The target is a bacterial acyl-CoA thioesterase: MATVSQHCVTRLHHDFRGPQVPPTDRFVASTTFHVRYAETDAMGIVHHASYIVYFEEGRSNYARQRGSDYASFERSGHYLAVTEVSARYLKPAHYDDRLTIYCWLVEMKSRALTFGYEIVNAATGELLVTGQSRHVCINRDGRVAPIPPAWRAWASAL

The starting design is a 66-residue minibinder: GERVLLEAPMPGGRFVVLYLQDGKTIIEVRERVSPRESKVLVRLEFDRSVISLERAIEIFREKARQ

A model of the two together, with the target as the first chain:
């Protein structure tokens, strides 16, 4: 393990900042659910990590709505591994709030893709969290592989 | 500006940093790509009113253990 107190802080990438509204020029999946007790801390506020799970649920529903769910992708011997994730927490959510997560495809490359997310309070419309996740397609050998045609078709309907 | 508060190593040449920037508390996991450069793998931004510093330090420590 490297001891690090003198790392260079120069970044290779711009800081991620998700869009503040879902895009209007592409397919956007929406999923609505109630916050469960297990997802909250002792003060009844949703844990930051729960939102990362909500992102996963949103992209799973995105895939279903696009006609190719994650289970069929995995049966073909391919997996999307998360390589980067970012979230911006703007306002808290509480136990039993109804939340809507919006999920869309930001970008698709030959072996990688990026999802965008926004989570709102379903009753008030208030924006709570934004985020993105970047994924690399890997095969059963654990090696980077081209995204299968079924998922590449999503890019034609951005 | 930016003010780095905590930094800790992680397995695989990664490290986690907690810092303040422009009224936000920011936690990043980075990967060293050269002696002078790093790539951001995870970025969590909390607006000032959303998280206490104590809670942010707890999240930092959780990341450092991964």
């Amino acid at each position: 393990m490297a001891t690090v107190s003198q790392h260079c802080v120069t970044r290779l990438h711009h800081d991620f900042r998700g869009p503040q509204v879902p895009p209007t020029d592409r397919f956007v999946a929406s999923t609505t659910f109630h916050v469960r007790y297990a997802e909250t801390d002792a003060m009844g506020i949703v844990h930051h990590a729960s939102y990362i799970v909500y992102f996963e649920e949103g992209r799973s529903n995105y895939a279903r709505q696009r006609g190719s769910d994650y289970a069929s992708f995995e049966r073909s011997g391919h997996y999307l591994a998360v390589t980067e994730v970012s979230a911006r927490y703007l306002k808290p959510a509480h136990y039993d709030d109804r939340l809507t997560i919006y999920c869309w495809l930001v970008e698709m490359k030959s072996r990688a893709l990026t999802f965008g997310y926004e989570i709102v309070n379903a009753a008030t419309g208030e924006l709570l969290v934004t985020g993105q996740s970047r994924h690399v397609c890997i095969n059963r050998d654990g090696r980077v592989a081209p995204i299968p045609p079924a998922w590449r078709a999503w890019a034609s309907a951005l | 500006g930016e003010r780095v508060l905590l930094e800790a190593p992680m397995p695989g040449g990664r490290f986690v940093v907690l810092y303040l920037q422009d009224g936000k508390t920011i936690i990043e996991v980075r990967e060293r790509v050269s002696p002078r450069e790093s790539k951001v793998l995870v970025r969590l931004e909390f607006d000032r009113s959303v998280i206490s510093l104590e809670r942010a330090i707890e999240i930092f420590r959780e990341k450092a253990r991964q």

The site centres on a target strand running from T83 to Y89, with L90 just beyond it and H48 on a nearby helix. Strand 4 of the binder pairs with it through backbone hydrogen bonds from L41, R43, E45 and D47 to target V85, A87 and Y89. All structures and binding outcomes here are computed predictions, untested by experiment.

## Variant 1: R43H and F46Y

Both changes fall on binder strand 4, where R43 pairs with target V85 and A87 and rests on S86, while F46 lies against target H48 and Y89. The variant is predicted to bind more weakly, so the starting design remains the incumbent, the best so far. No reliable pose emerges, and the effects of the two changes cannot be separated.

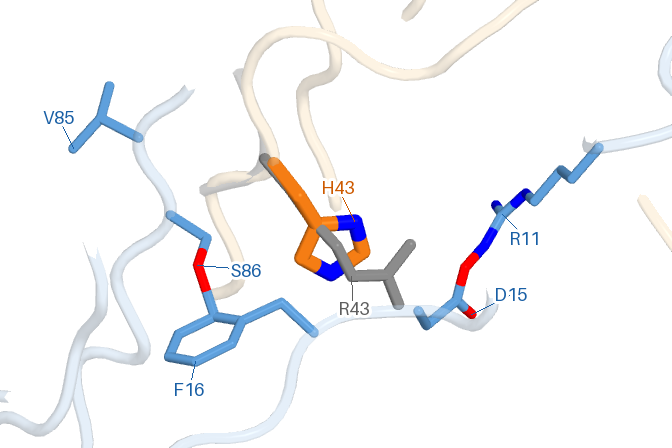
R43H laid onto the earlier pose, with the old side chain gray, the new one orange and target residues, including V85 and S86, blue. Throughout, dashed lines are the polar contacts of just the one model drawn; the text follows the consensus of the predictions, so the two can differ.

## Variant 2: K24W

K24, on binder strand 3, holds its positive charge close to that of target R88. With tryptophan there, the design is predicted to bind much more tightly and becomes the incumbent.

W24 lies against target R88 and L90. The pose shifts, binder R55 gains a hydrogen bond to target H47, and binder D47 loses its salt bridge to R88. The change probably both relieves repulsion and adds packing, since a broad indole suits the flat guanidinium of arginine as well as a leucine side chain.

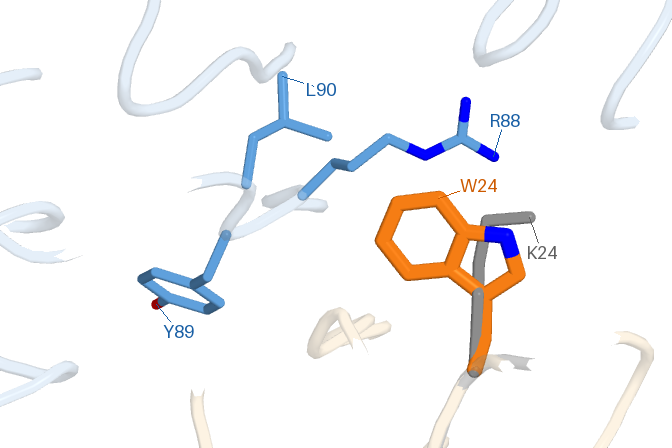
K24W beside target R88, Y89 and L90, with the old binder laid onto the new pose.

## Variant 3: W24Q, V40W and L44Y

Binder W24 covers target R88 and L90; on strand 4, V40 grazes target E84 and L44 leans on Y89. Predicted binding is much weaker, and the changes are dropped.

W40 now meets target E84 and S86, and Y44 reaches H48, I52 and Y89, but Q24 hardly reaches R88 and the shifted pose loses binder R55's hydrogen bond. Losing the indole at 24 plausibly outweighs the new contacts, although the bulkier strand residues may carry their own cost.

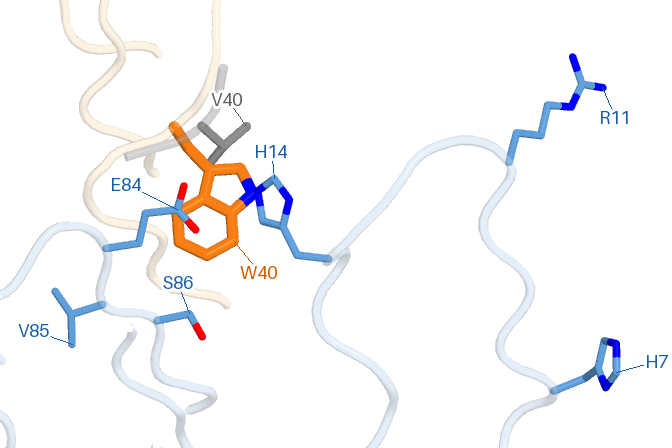
V40W with nearby target residues, including E84, V85 and S86.

## Variant 4: R36D and V40A

Binder R36 sits in a loop without lasting target contact, and V40 only brushes target E84. This pair is predicted to bind more tightly, and both changes carry forward.

D36 likewise has no steady partner, and A40 still just brushes E84. The pose shifts and the hydrogen bond from binder R55 to target H47 disappears. These contacts do not explain the gain.

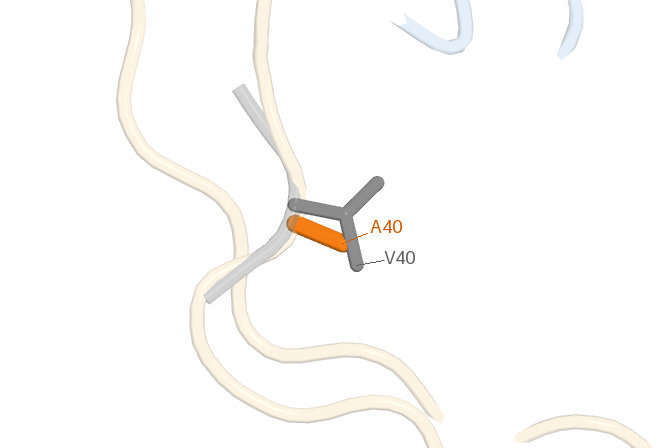
V40A, with the old binder laid onto the new pose and no target residue near enough to draw.

## Variant 5: M10K, D36K and D47P

Neither M10, on binder strand 1, nor D36 holds onto the target, whereas D47 on strand 4 pairs with the backbone of target Y89 and touches L90. The result is predicted to bind more weakly, and the incumbent stands.

K36 gains a backbone hydrogen bond to target T10. P47 keeps L90 but loses the Y89 bond, and binder V50 comes away from target Y89, L90 and K91 as the pose shifts. Proline, which lacks an amide hydrogen and constrains the backbone, is the likeliest cause, though it is not tested alone.

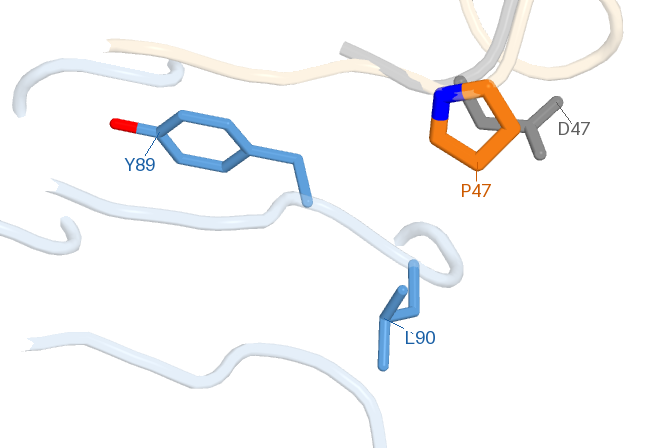
D47P next to target Y89 and L90.

## Variant 6: E2P

E2, in the binder's N-terminal loop, rests against target V9 and T10. Predicted binding is essentially unchanged, so the incumbent stays. P2 keeps only V9, while binder D36 picks up a backbone hydrogen bond to target R11. These peripheral differences may cancel or simply matter little.

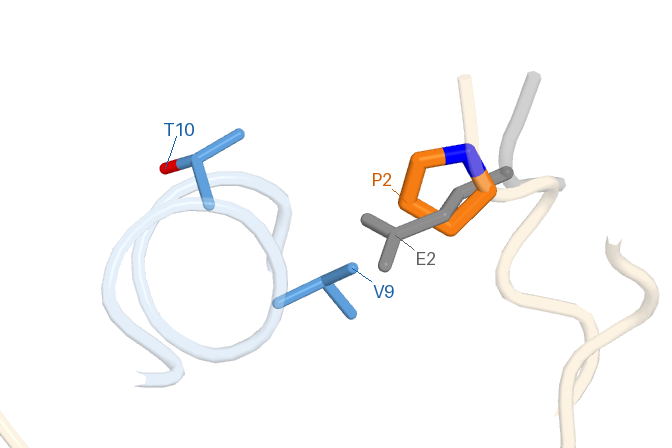
E2P beside target V9 and T10.

## Variant 7: F46Q

The ring of binder F46 sits against target H48 and Y89. The glutamine variant is predicted to bind much more weakly and is set aside. It cannot be placed on the target with confidence. A flexible polar amide is probably a poor substitute for a hydrophobic ring against these aromatic side chains.

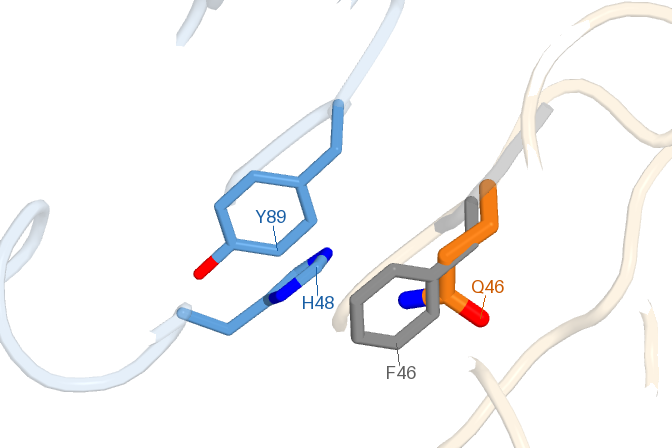
F46Q with target H48 and Y89.

## Variant 8: E2L

Leucine replaces binder E2, the neighbour of target V9 and T10. The design is predicted to bind about as tightly as the incumbent, which is retained. Like proline, L2 touches only V9. That such different residues behave alike suggests little depends on this side chain.

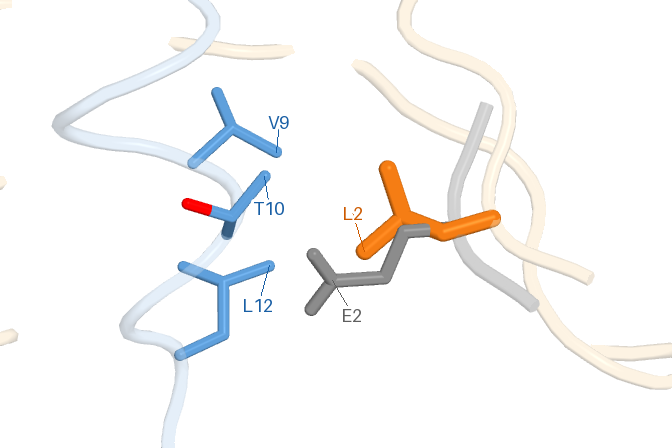
E2L near target V9, T10 and L12.

## Variant 9: E2K, D36K and D47P

Binder E2 touches target V9 and T10, D36 has no steady partner, and D47 bonds to target Y89 and contacts L90. Together the changes weaken predicted binding, and none is kept.

Neither lysine makes lasting contact. As in variant 5, the pose moves, P47 loses the Y89 backbone bond and binder V50 loses its packing. The repetition points toward proline disrupting this end of the strand, although both variants also share D36K.

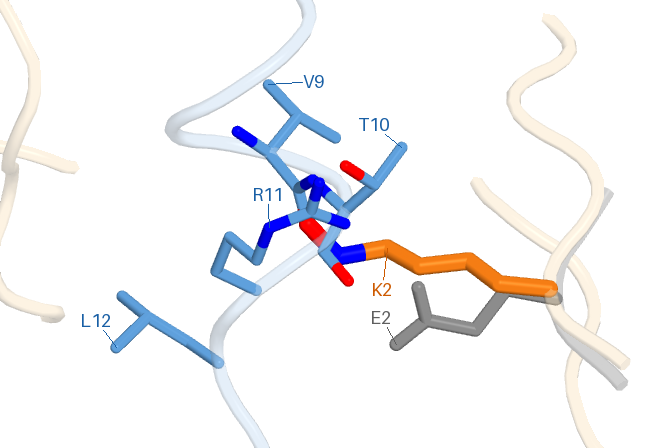
E2K alongside target V9, T10, R11 and L12.

## Variant 10: F15L, V17G and L44I

F15 and V17, on binder strand 2, make no lasting target contact, while L44 leans on target Y89. The variant is predicted to bind far more weakly, leaving the incumbent in place.

I44 still meets Y89, but the pose shifts and binder V42 loses its packing against target V85. Glycine is a poor strand former, and shrinking both strand 2 residues may undermine the sheet that presents strand 4. A cost from isoleucine's different shape is also possible.

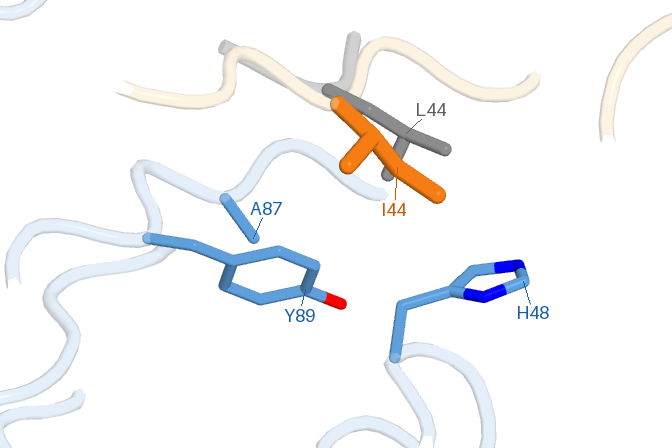
L44I among target H48, A87 and Y89.

## Variant 11: E2K, K39R and D47L

Binder E2 lies on target V9 and T10. At opposite ends of strand 4, K39 grazes target E84, and D47 bonds to Y89 and touches L90. Tighter binding is predicted, making this the incumbent with all three changes.

In the shifted pose R39 forms a salt bridge with E84, and L47 preserves the Y89 backbone bond that proline lost. K2 has no steady contact, and binder V50 lets go of target K91. Arginine's longer reach to the carboxylate is an appealing explanation, but no variant isolates it.

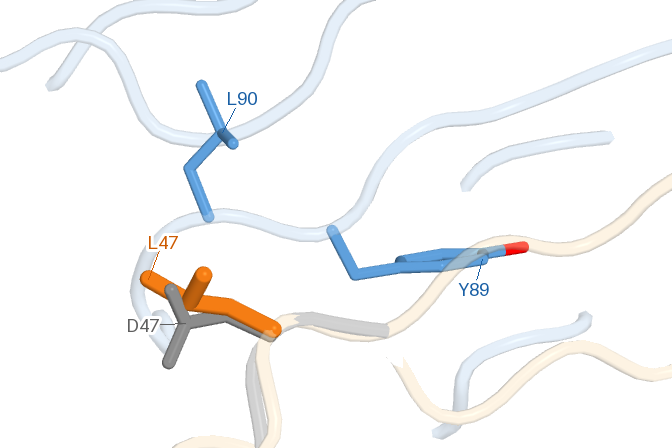
D47L beside target Y89 and L90, with the old binder laid onto the new pose.

## Variant 12: L41K and R43Y

Binder L41 pairs with the backbone of target V85. R43 pairs with V85 and A87, rests on S86 and sits near the like charge of target R17. Predicted binding falls sharply, and the pair is dropped.

No dependable pose is found. Although these hydrogen bonds belong to the backbone, the side chains probably help keep the strands aligned. Variant 1 also replaces R43 and has no reliable pose, but each variant includes a second change.

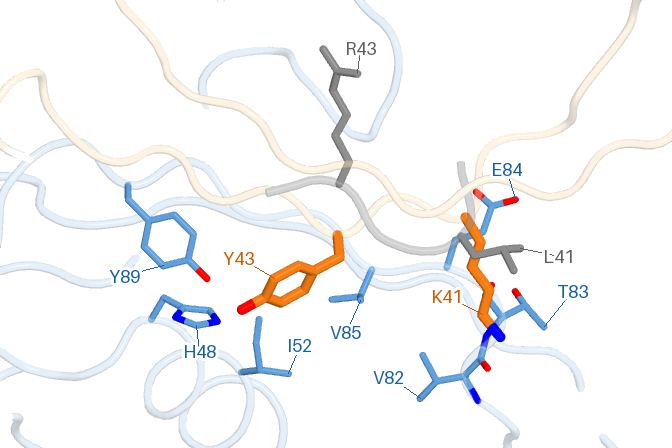
R43Y and L41K laid onto the earlier pose, with target residues including H48, E84, V85 and Y89.

## Variant 13: R55K

R55, on binder helix 1, now only skims target H47 and H48. Lysine makes no appreciable difference to predicted binding and is not adopted. K55 skims H47 alone, consistent with a marginal contact that tolerates a swap of like charges.

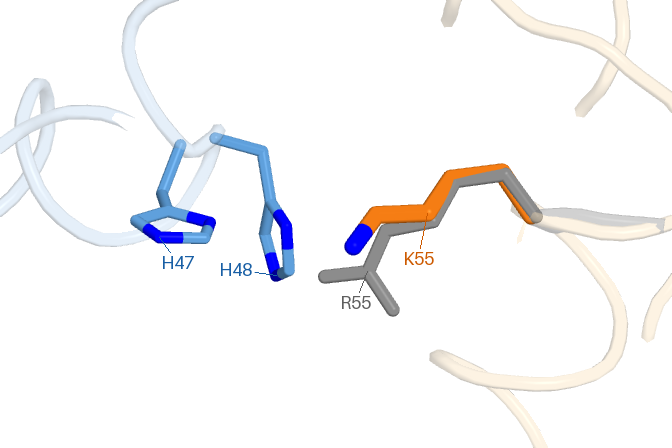
R55K near target H47 and H48.

## Variant 14: W24R

Arginine replaces binder W24, which covers target R88 and L90. This variant is predicted to bind much more weakly, so tryptophan stays.

R24 puts a positive charge back beside R88. Binder L47 gains contact with L90, but E45 loses a salt bridge to target R17. This mirrors variant 2 and supports the inference that both packing and charge matter here.

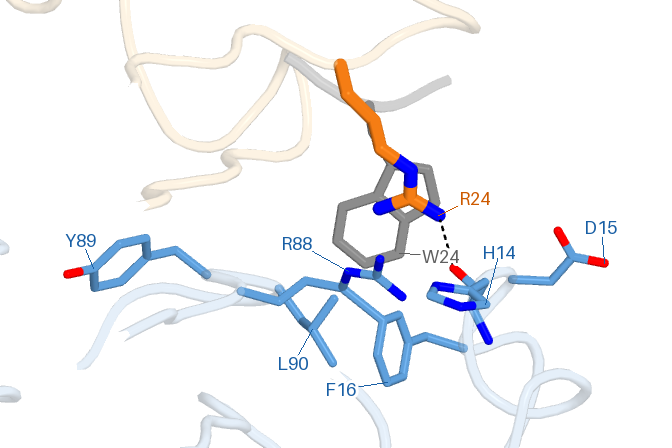
W24R with target residues including R88, Y89 and L90.

## Variant 15: L44D, E45D and L47M

Binder L44 leans on target Y89, and L47 bonds to its backbone. E45 pairs with target A87 and Y89, lies along R88 and forms salt bridges with R17 and R88. The prediction is for much weaker binding, and the incumbent holds.

The pose shifts, yet the backbone bonds at 45 and 47 survive. D44 touches and hydrogen bonds to Y89, M47 reaches target L90, and the shorter D45 bridges only to R88. Likely costs are the lost R17 bridge, a charge replacing hydrophobic packing, and aspartate's low strand propensity, in unknown proportions.

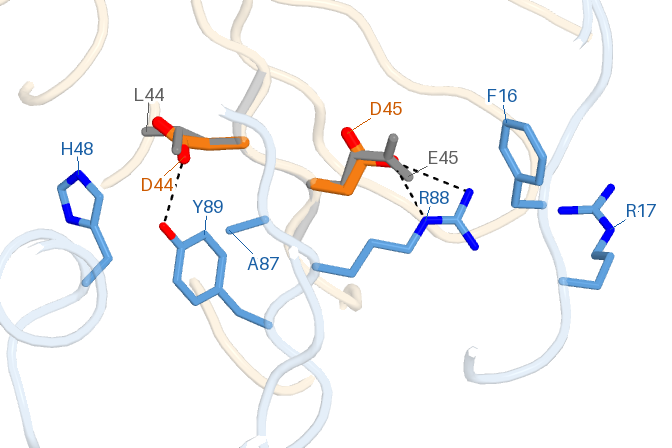
E45D and L44D with target residues including R17, R88 and Y89.

## Variant 16: W24E

Glutamate takes the place of binder W24 against target R88 and L90. The design is predicted to bind more weakly and is not kept.

E24 forms a salt bridge with R88, and binder L47 meets L90 in a shifted pose. The loss is smaller than with arginine, suggesting that a complementary charge helps but cannot replace the indole's packing.

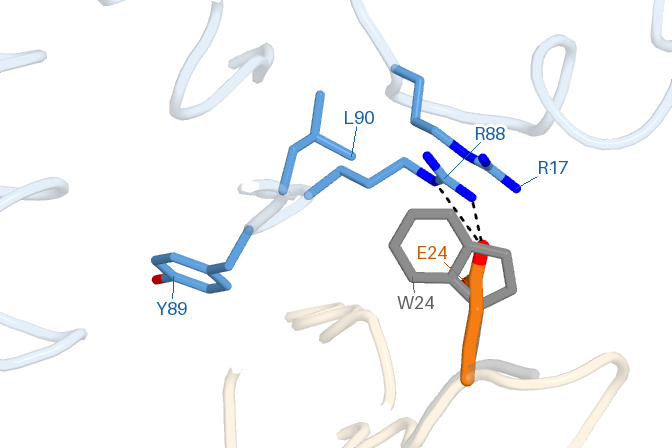
W24E with target R17, R88, Y89 and L90.

## The final design

The best design overall is variant 11, predicted to bind much more tightly than the start: GKRVLLEAPMPGGRFVVLYLQDGWTIIEVRERVSPDESRALVRLEFLRSVISLERAIEIFREKARQ

It carries E2K, K24W, R36D, K39R, V40A and D47L, and its interface is modelled with confidence.

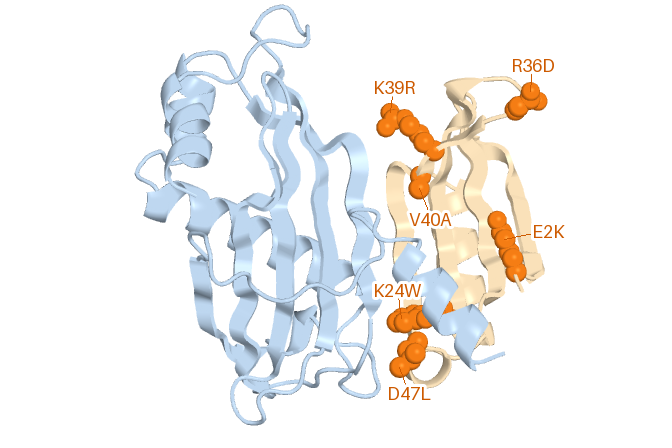
The final complex, with the target pale blue, the binder pale orange and side chains that differ from the start as orange spheres.

## What this target wants

The predictions favor an unbroken binder strand whose positions 41, 43, 45 and 47 pair with target V85, A87 and Y89. The clearest side-chain preferences, each isolated by a single change, are tryptophan at 24 against target R88 and L90, and phenylalanine at 46 against H48 and Y89. Binder L44, V50 and I59 extend that hydrophobic surface. Less certainly, long charged residues suit the flanks, with binder R39 reaching target E84 and binder E45 reaching R17 and R88.

The predictions disfavor a positive charge at binder position 24 and glutamine at 46. Combined changes also argue against proline at 47, aspartates at 44 and 45, replacing L41 and R43, and stripping side chains from strand 2. Positions 2 and 55 appear tolerant of the substitutions tried.